Researcher: A tyrosine on a loop of the target, prebacteriocin from Companilactobacillus, lies against two helices of an 85-residue minibinder.

The target sequence is: MNDKTEKLMRLVDTAAQEDVVKADKDLYGAMMKAYKDLSEDKNIVSVSGKLSSQINRYLLTHQYKAPKSVVELGQKLQKPIADRWGHVNPMNLG

The starting binder is: SLKKVIDAIESIFKKLGIPEKIFEQVADFVTQILEDSTSAEAKNNVISTVTMAVADHRIKKFGKTPELEKELAETRAILRKALFN

Here is the predicted structure of the unmutated complex.
């Protein structure tokens, strides 16, 4: 299991401990599934996309407010998704 | 600059008729993200979140229409220009 996967698993675990996350069964379930799938070395782009969708749904239904750990997780998930959708390196575009 | 980004979001939301309250919530979120970090990851999070807000409004108001993807692409382009020059 590589360093990127380990870092994501730690971010998922941290976010899943939030009381507001545990109270949202769909988000909590998505985090538990993402943690398990990452531990089994499943496709990181697919896992990131599915979890990102649930974080987005959470934001839509909670006035765009979320604990910092959930926001940081959401940011980290963007790298695998961006690589799927585009070839543009943000640092090269300035 | 943060002001340039918030102005772009406001312009997009006004053009699309997205309620002021939704703009305020999204602007607060974007402000918190960009005050904490100016990384590419943070900027991409902003683009994704704002684009989602546009998509949610458009789907709820009009359903999925052929024009939706064009509007989302335009939203992403405007935000990308504001965030990355």
């Amino acid at each position: 299991m590589n360093d990127k996967t380990e870092k994501l698993m730690r971010l998922v675990d941290t976010a899943a401990q939030e009381d507001v996350v545990k109270a949202d069964k769909d988000l909590y379930g998505a985090m538990m599934k993402a943690y398990k799938d990452l531990s089994e070395d499943k496709n990181i782009v697919s896992v990131s996309g599915k979890l990102s969708s649930q974080i987005n749904r959470y934001l839509l239904t909670h006035q765009y407010k979320a604990p910092k750990s959930v926001v940081e997780l959401g940011q980290k998930l963007q790298k695998p998704i961006a690589d799927r959708w585009g070839h543009v390196n943000p640092m090269n575009l300035g | 600059s943060l002001k340039k980004v918030i102005d772009a979001i406001e312009s997009i939301f006004k053009k699309l008729g997205i309620p002021e309250k939704i703009f305020e919530q999204v602007a607060d979120f974007v402000t918190q993200i960009l005050e904490d970090s100016t990384s590419a990851e943070a900027k991409n999070n902003v683009i994704s979140t704002v684009t989602m807000a546009v998509a949610d409004h458009r789907i709820k108001k009009f359903g999925k229409t052929p024009e939706l993807e064009k509007e989302l692409a335009e939203t992403r382009a405007i935000l990308r220009k504001a965030l990355f020059n």

What surrounds that tyrosine?

Modeller: It is target Y64, met by Q25, V26 and F29 from the binder's second helix and T49, M52 and A53 from its third. None of these binders has been made or tested, so the structures and binding effects are all predictions. Each round compares an edit with the baseline, the best design so far.

Researcher: Binder D36, in helix 2, forms a salt bridge with target K68. What outcome would you anticipate from D36T?

Modeller: Essentially no change in predicted binding. The pose shifts, and threonine finds no lasting contact with the target. The salt bridge seems dispensable, as charge pairs exposed to water often are. The baseline keeps D36.

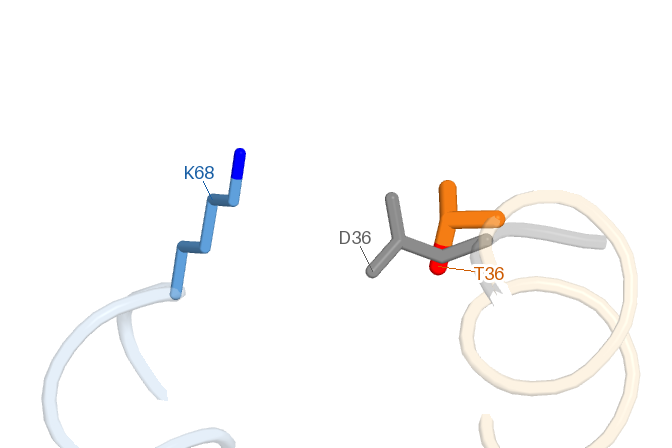
D36T near target K68, with the old side chain in gray, the new one in orange and target residues in blue. Dashes in these pictures mark polar contacts in a single prediction; only those that persist from model to model count as bonds in the text.

Researcher: Binder D56, in helix 3, rests against target L60. Would D56V be a gain or a loss?

Modeller: Neither one, by prediction. Valine also meets L60, while the pose moves and binder Q25 loses contact with target Y64. A nonpolar partner should suit leucine, but the rearrangement may offset any benefit. D56 stays.

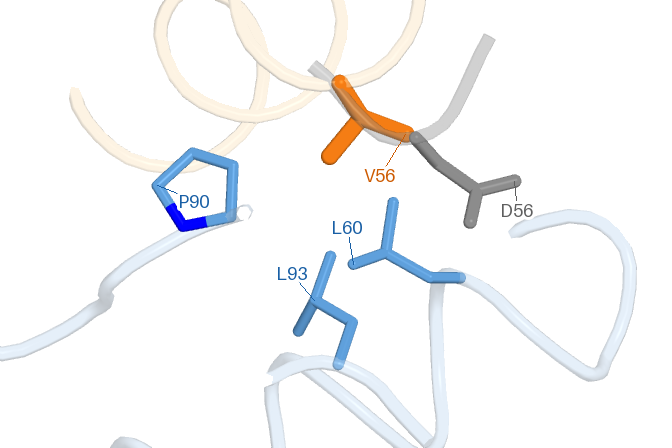
D56V with target L60, P90 and L93.

Researcher: Binder I33, in helix 2, sits against target V71. Does I33L favour or disfavour binding?

Modeller: It is predicted to do neither. Leucine only grazes target V71 and Q75, and binder E41 picks up a contact with Q75. Close packing at position 33 may matter little. I33 stays.

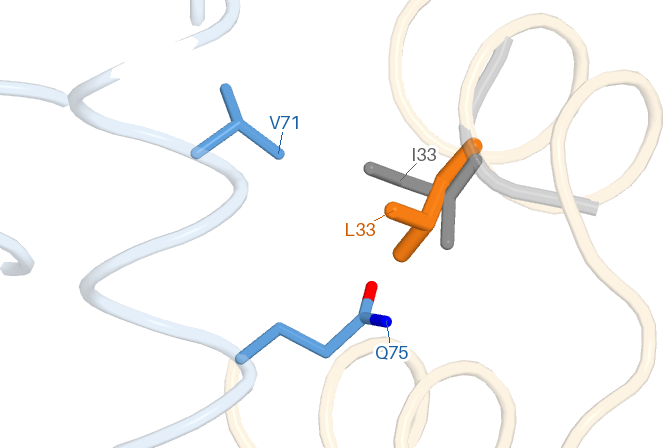
I33L with target V71 and Q75.

Researcher: Binder F29, in helix 2, lies against target L59 and Y64. Would F29S tighten or loosen the grip?

Modeller: Loosen it greatly, the prediction says. The binder can no longer be placed reliably on the target. A small, polar serine probably cannot replace the broad nonpolar face that phenylalanine offers those residues. F29 stays.

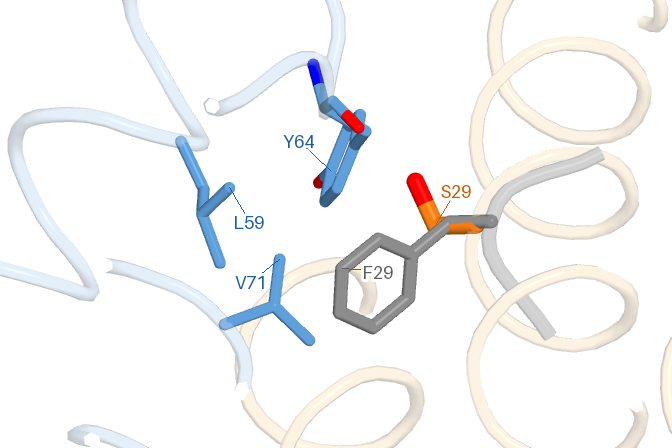
F29S laid onto the baseline's pose, with target L59, Y64 and V71.

Researcher: Tell me whether F29V, putting valine in place of that ring beside target L59 and Y64, affects binding.

Modeller: It seems to: predicted binding weakens sharply. Again, no dependable pose emerges. Valine is nonpolar but short, which suggests that the position needs reach as well as hydrophobicity. The baseline is unchanged.

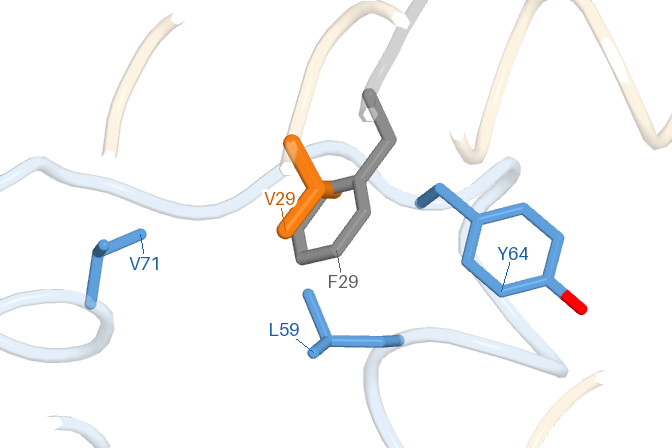
F29V with target L59, Y64 and V71.

Researcher: Binder M52, in helix 3, touches target N56, L60 and Y64. I'm thinking about M52A. Worth it?

Modeller: Probably, yes. A gain in binding is predicted. Alanine keeps only the N56 contact, the pose shifts, and binder A53 comes away from target Y64. The lost contacts don't explain a gain, but removing bulk may let the helix settle more comfortably. M52A joins the baseline.

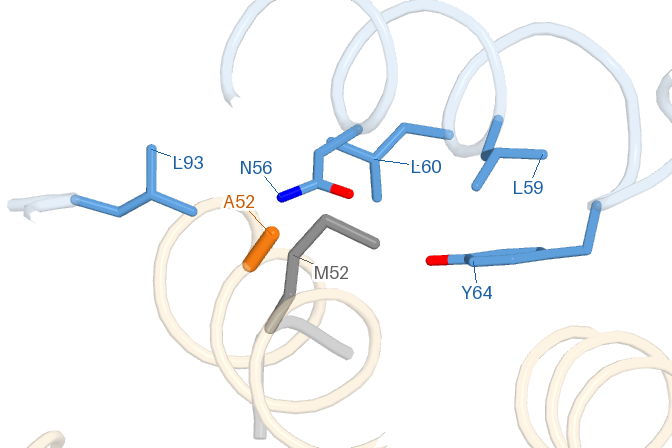
M52A with target N56, L59, L60, Y64 and L93.

Researcher: Binder Q25, in helix 2, leans on Q63 and Y64 in the target's loop. What would you expect from Q25T?

Modeller: A decline in predicted binding. Threonine touches the same residues, while binder T49 trades its packing against Y64 for a backbone hydrogen bond to it. The longer, more flexible glutamine may fit the loop better, though the contacts leave the cause unclear. Q25 stays.

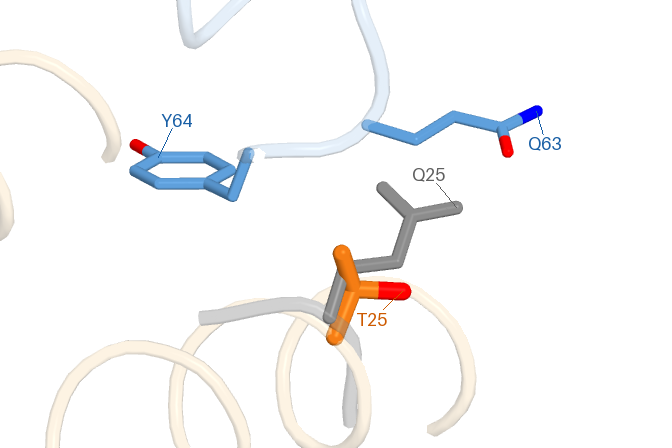
Q25T with target Q63 and Y64.

Researcher: Binder R80, in helix 4, has no persistent contact with the target. Is R80Y a gain or a loss?

Modeller: Neither, as modelled. Tyrosine doesn't engage the target either, so the position probably lies outside the working interface. R80 stays.

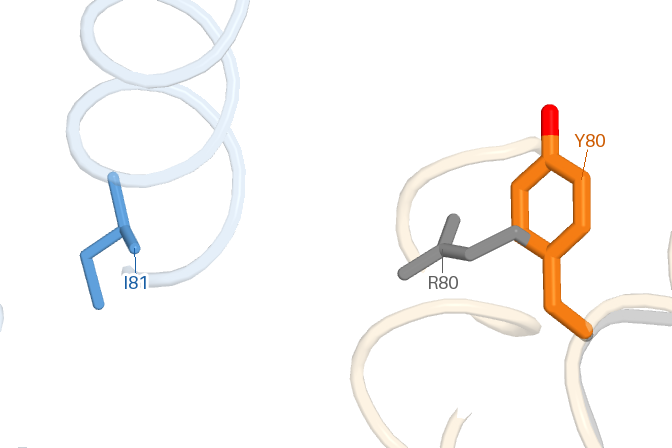
R80Y with target I81.

Researcher: Return to binder F29, against target L59 and Y64. Comment on whether F29W favours or disfavours binding.

Modeller: It strongly disfavours predicted binding. Tryptophan keeps both partners and also reaches target V71, so more contact need not mean a better fit. Its larger ring system may be too bulky to seat well. F29 stays.

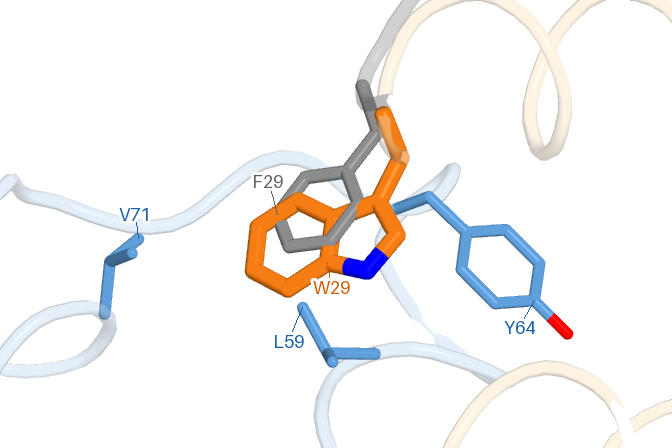
F29W with target L59, Y64 and V71.

Researcher: Would I33V, shortening the binder side chain that meets target V71, tighten or loosen the grip?

Modeller: Neither, going by the prediction. The pose moves, and valine just brushes target V71 and Q75. As with leucine, a lighter touch here seems to cost little. The baseline retains I33.

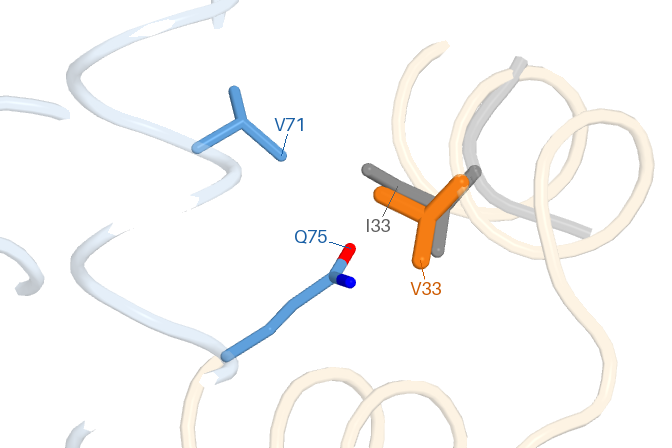
I33V with target V71 and Q75.

Researcher: Does F29L affect binding, with leucine replacing the binder's ring against target L59 and Y64?

Modeller: It seems to: modelled binding weakens, though less drastically than with the other replacements so far. Leucine still touches both residues. It plausibly supplies part of the nonpolar bulk without the flat aromatic face. F29 stays.

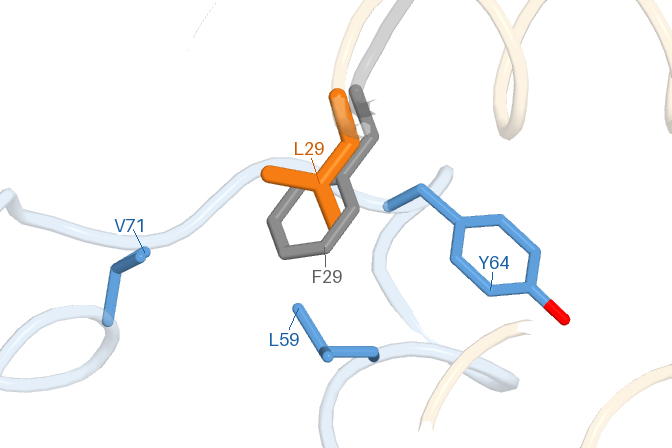
F29L with target L59, Y64 and V71.

Researcher: And F29G, which removes the binder side chain facing target L59 and Y64? Worth it?

Modeller: Probably not; binding is predicted to fall steeply. The binder's placement becomes uncertain. Glycine offers nothing to fill the ring's space and may also destabilize helix 2. The baseline stands.

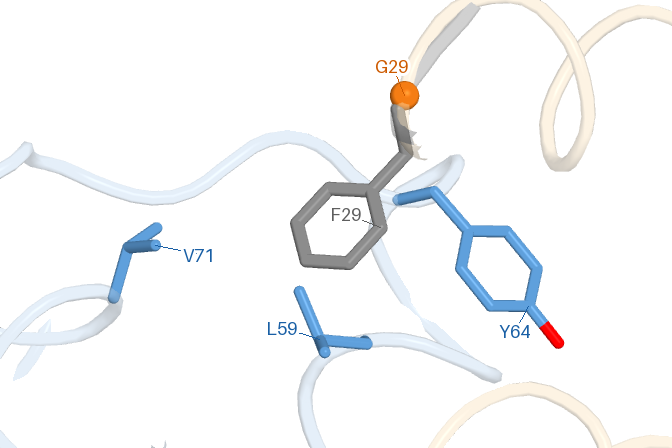
F29G laid onto the baseline's pose, with target L59, Y64 and V71.

Researcher: Binder A52 sits against target N56. What outcome would you anticipate from A52Q?

Modeller: A large predicted decline. Glutamine still touches N56 but gains no new partner. As with methionine, its length may crowd the interface, and its amide may lose water without a hydrogen bond in return. A52 stays.

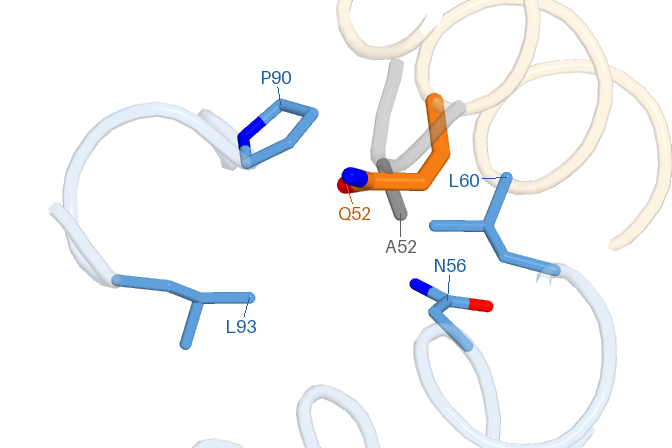
A52Q with target N56, L60, P90 and L93.

Researcher: Binder A42, in helix 3, only skims target Q75. Would A42L be a gain or a loss?

Modeller: A loss, and a large one in the prediction. Leucine presses against Q75, and binder T49 gains a hydrogen bond to target N56. Those additions don't account for the drop; perhaps the extra bulk disturbs how helix 3 lies. A42 stays.

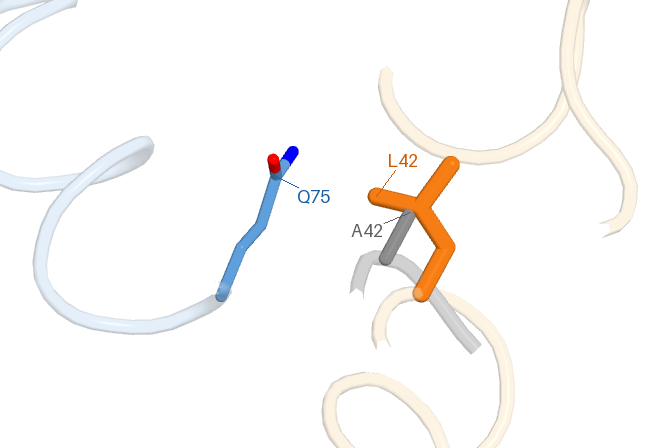
A42L with target Q75.

Researcher: Binder E41, in helix 3, lies against target K76 and forms a salt bridge with it. Does E41D favour or disfavour binding?

Modeller: It favours binding, as computed. Aspartate gives up K76 and rests against target Q75. The charge is the same, so the shorter side chain may simply fit this stretch of the target's helix better. E41D joins M52A in the baseline.

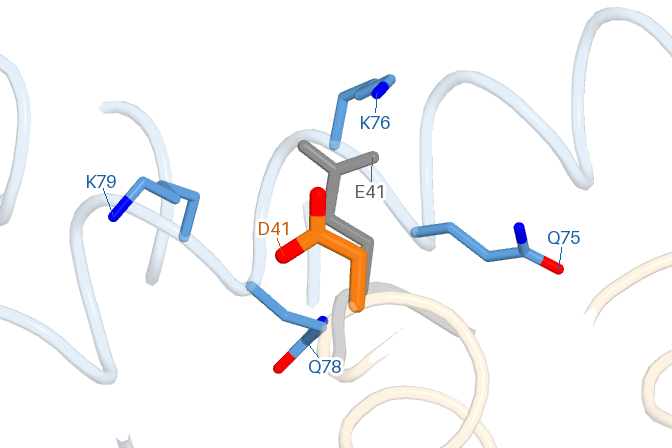
E41D with target Q75, K76, Q78 and K79.

Researcher: Binder N45, a turn further along helix 3, touches target Q75. Would N45F tighten or loosen the grip?

Modeller: Tighten it, according to the prediction. Phenylalanine nestles among target I55, V71, G74, Q75 and Q78. Binder T49 now meets target L59 and swaps its packing against target Y64 for a backbone hydrogen bond, while binder Q25 loses Y64. The ring probably covers a nonpolar patch that asparagine could not, with room left by the missing side chain at G74. N45F is carried forward.

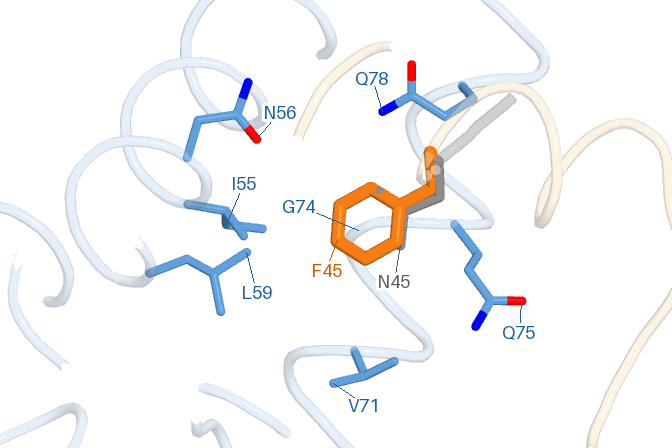
N45F with target I55, N56, L59, V71, G74, Q75 and Q78.

Researcher: Binder A52 still meets target N56. Tell me whether A52L affects binding.

Modeller: It seems to: predicted binding weakens. Leucine touches target N56, R57 and L60, and target L59 exchanges its contact with binder T49 for one with F45. Methionine, glutamine and leucine all trail alanine, which points to size more than polarity as the problem. A52 stays.

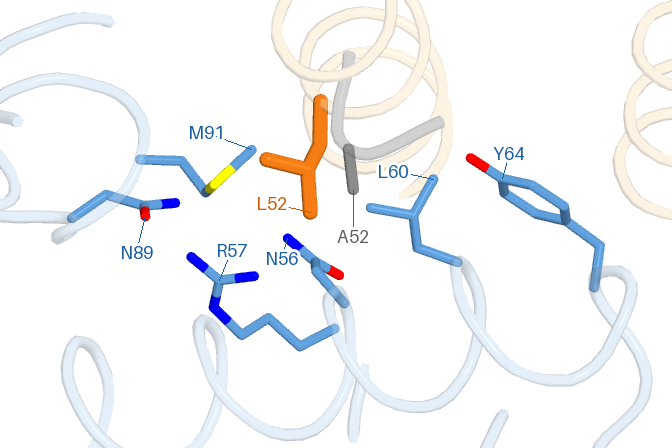
A52L with target N56, R57, L60, Y64, N89 and M91.

Researcher: Binder I33 now shares target V71 with binder F45. Is I33V worth it on this baseline?

Modeller: Not for binding; no change is expected. Valine again makes only glancing contact with target V71 and Q75. The position appears to tolerate similar aliphatic side chains in either setting. I33 stays.

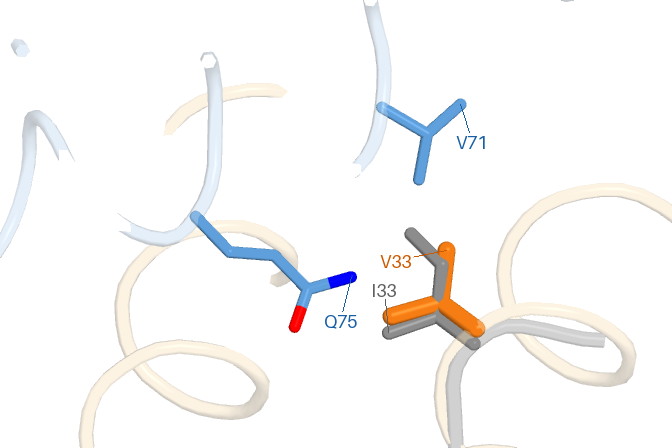
I33V beside target V71 and Q75.

Researcher: Binder A42 remains in faint contact with target Q75. What would you anticipate from A42G?

Modeller: Essentially no change in computed binding. Glycine skims Q75 much as alanine does. Taken with the leucine result, this suggests that the position needs to be small and that its methyl group adds little. A42 stays.

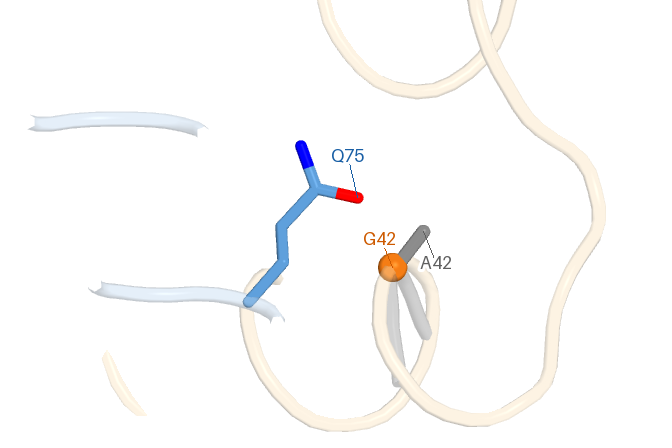
A42G with target Q75.

Researcher: Which design ranks highest overall?

Modeller: The one carrying M52A, E41D and N45F. Its predicted binding is far better than the starting binder's, and its interface is modelled with confidence.

Its sequence is: SLKKVIDAIESIFKKLGIPEKIFEQVADFVTQILEDSTSADAKNFVISTVTAAVADHRIKKFGKTPELEKELAETRAILRKALFN

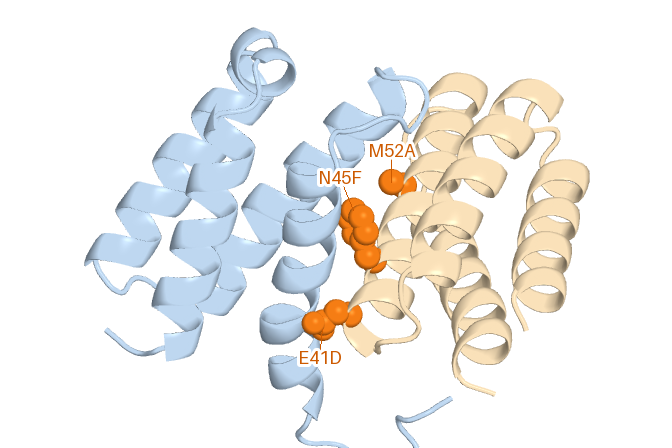
The whole final complex, with the target in pale blue, the binder in pale orange and the side chains that differ from the start as orange spheres.

Researcher: So what does this target want from a binder?

Modeller: The predictions favour two phenylalanines on the binder: F29 against target L59 and Y64, and F45 in the patch formed by target I55, V71, G74, Q75 and Q78. Position 29 is demanding, since leucine falls short and tryptophan, valine, serine and glycine fall far short.

Around those rings, they favour small side chains on binder helix 3: alanine at 52, facing target N56, and alanine or glycine at 42, beside target Q75. Aspartate is preferred to glutamate at binder position 41, and glutamine to threonine at 25, by target Q63. In the final model, binder V26 and A53 also touch target Y64, binder T49 makes a backbone hydrogen bond to it, and binder S48 hydrogen bonds to target N56, though no edit tests those positions.

The edits at binder positions 33, 36, 56 and 80 make little predicted difference, and neither starting salt bridge appears essential. The things to avoid are replacing F29 and adding bulk at binder positions 42 or 52, even when the larger side chain touches more of the target.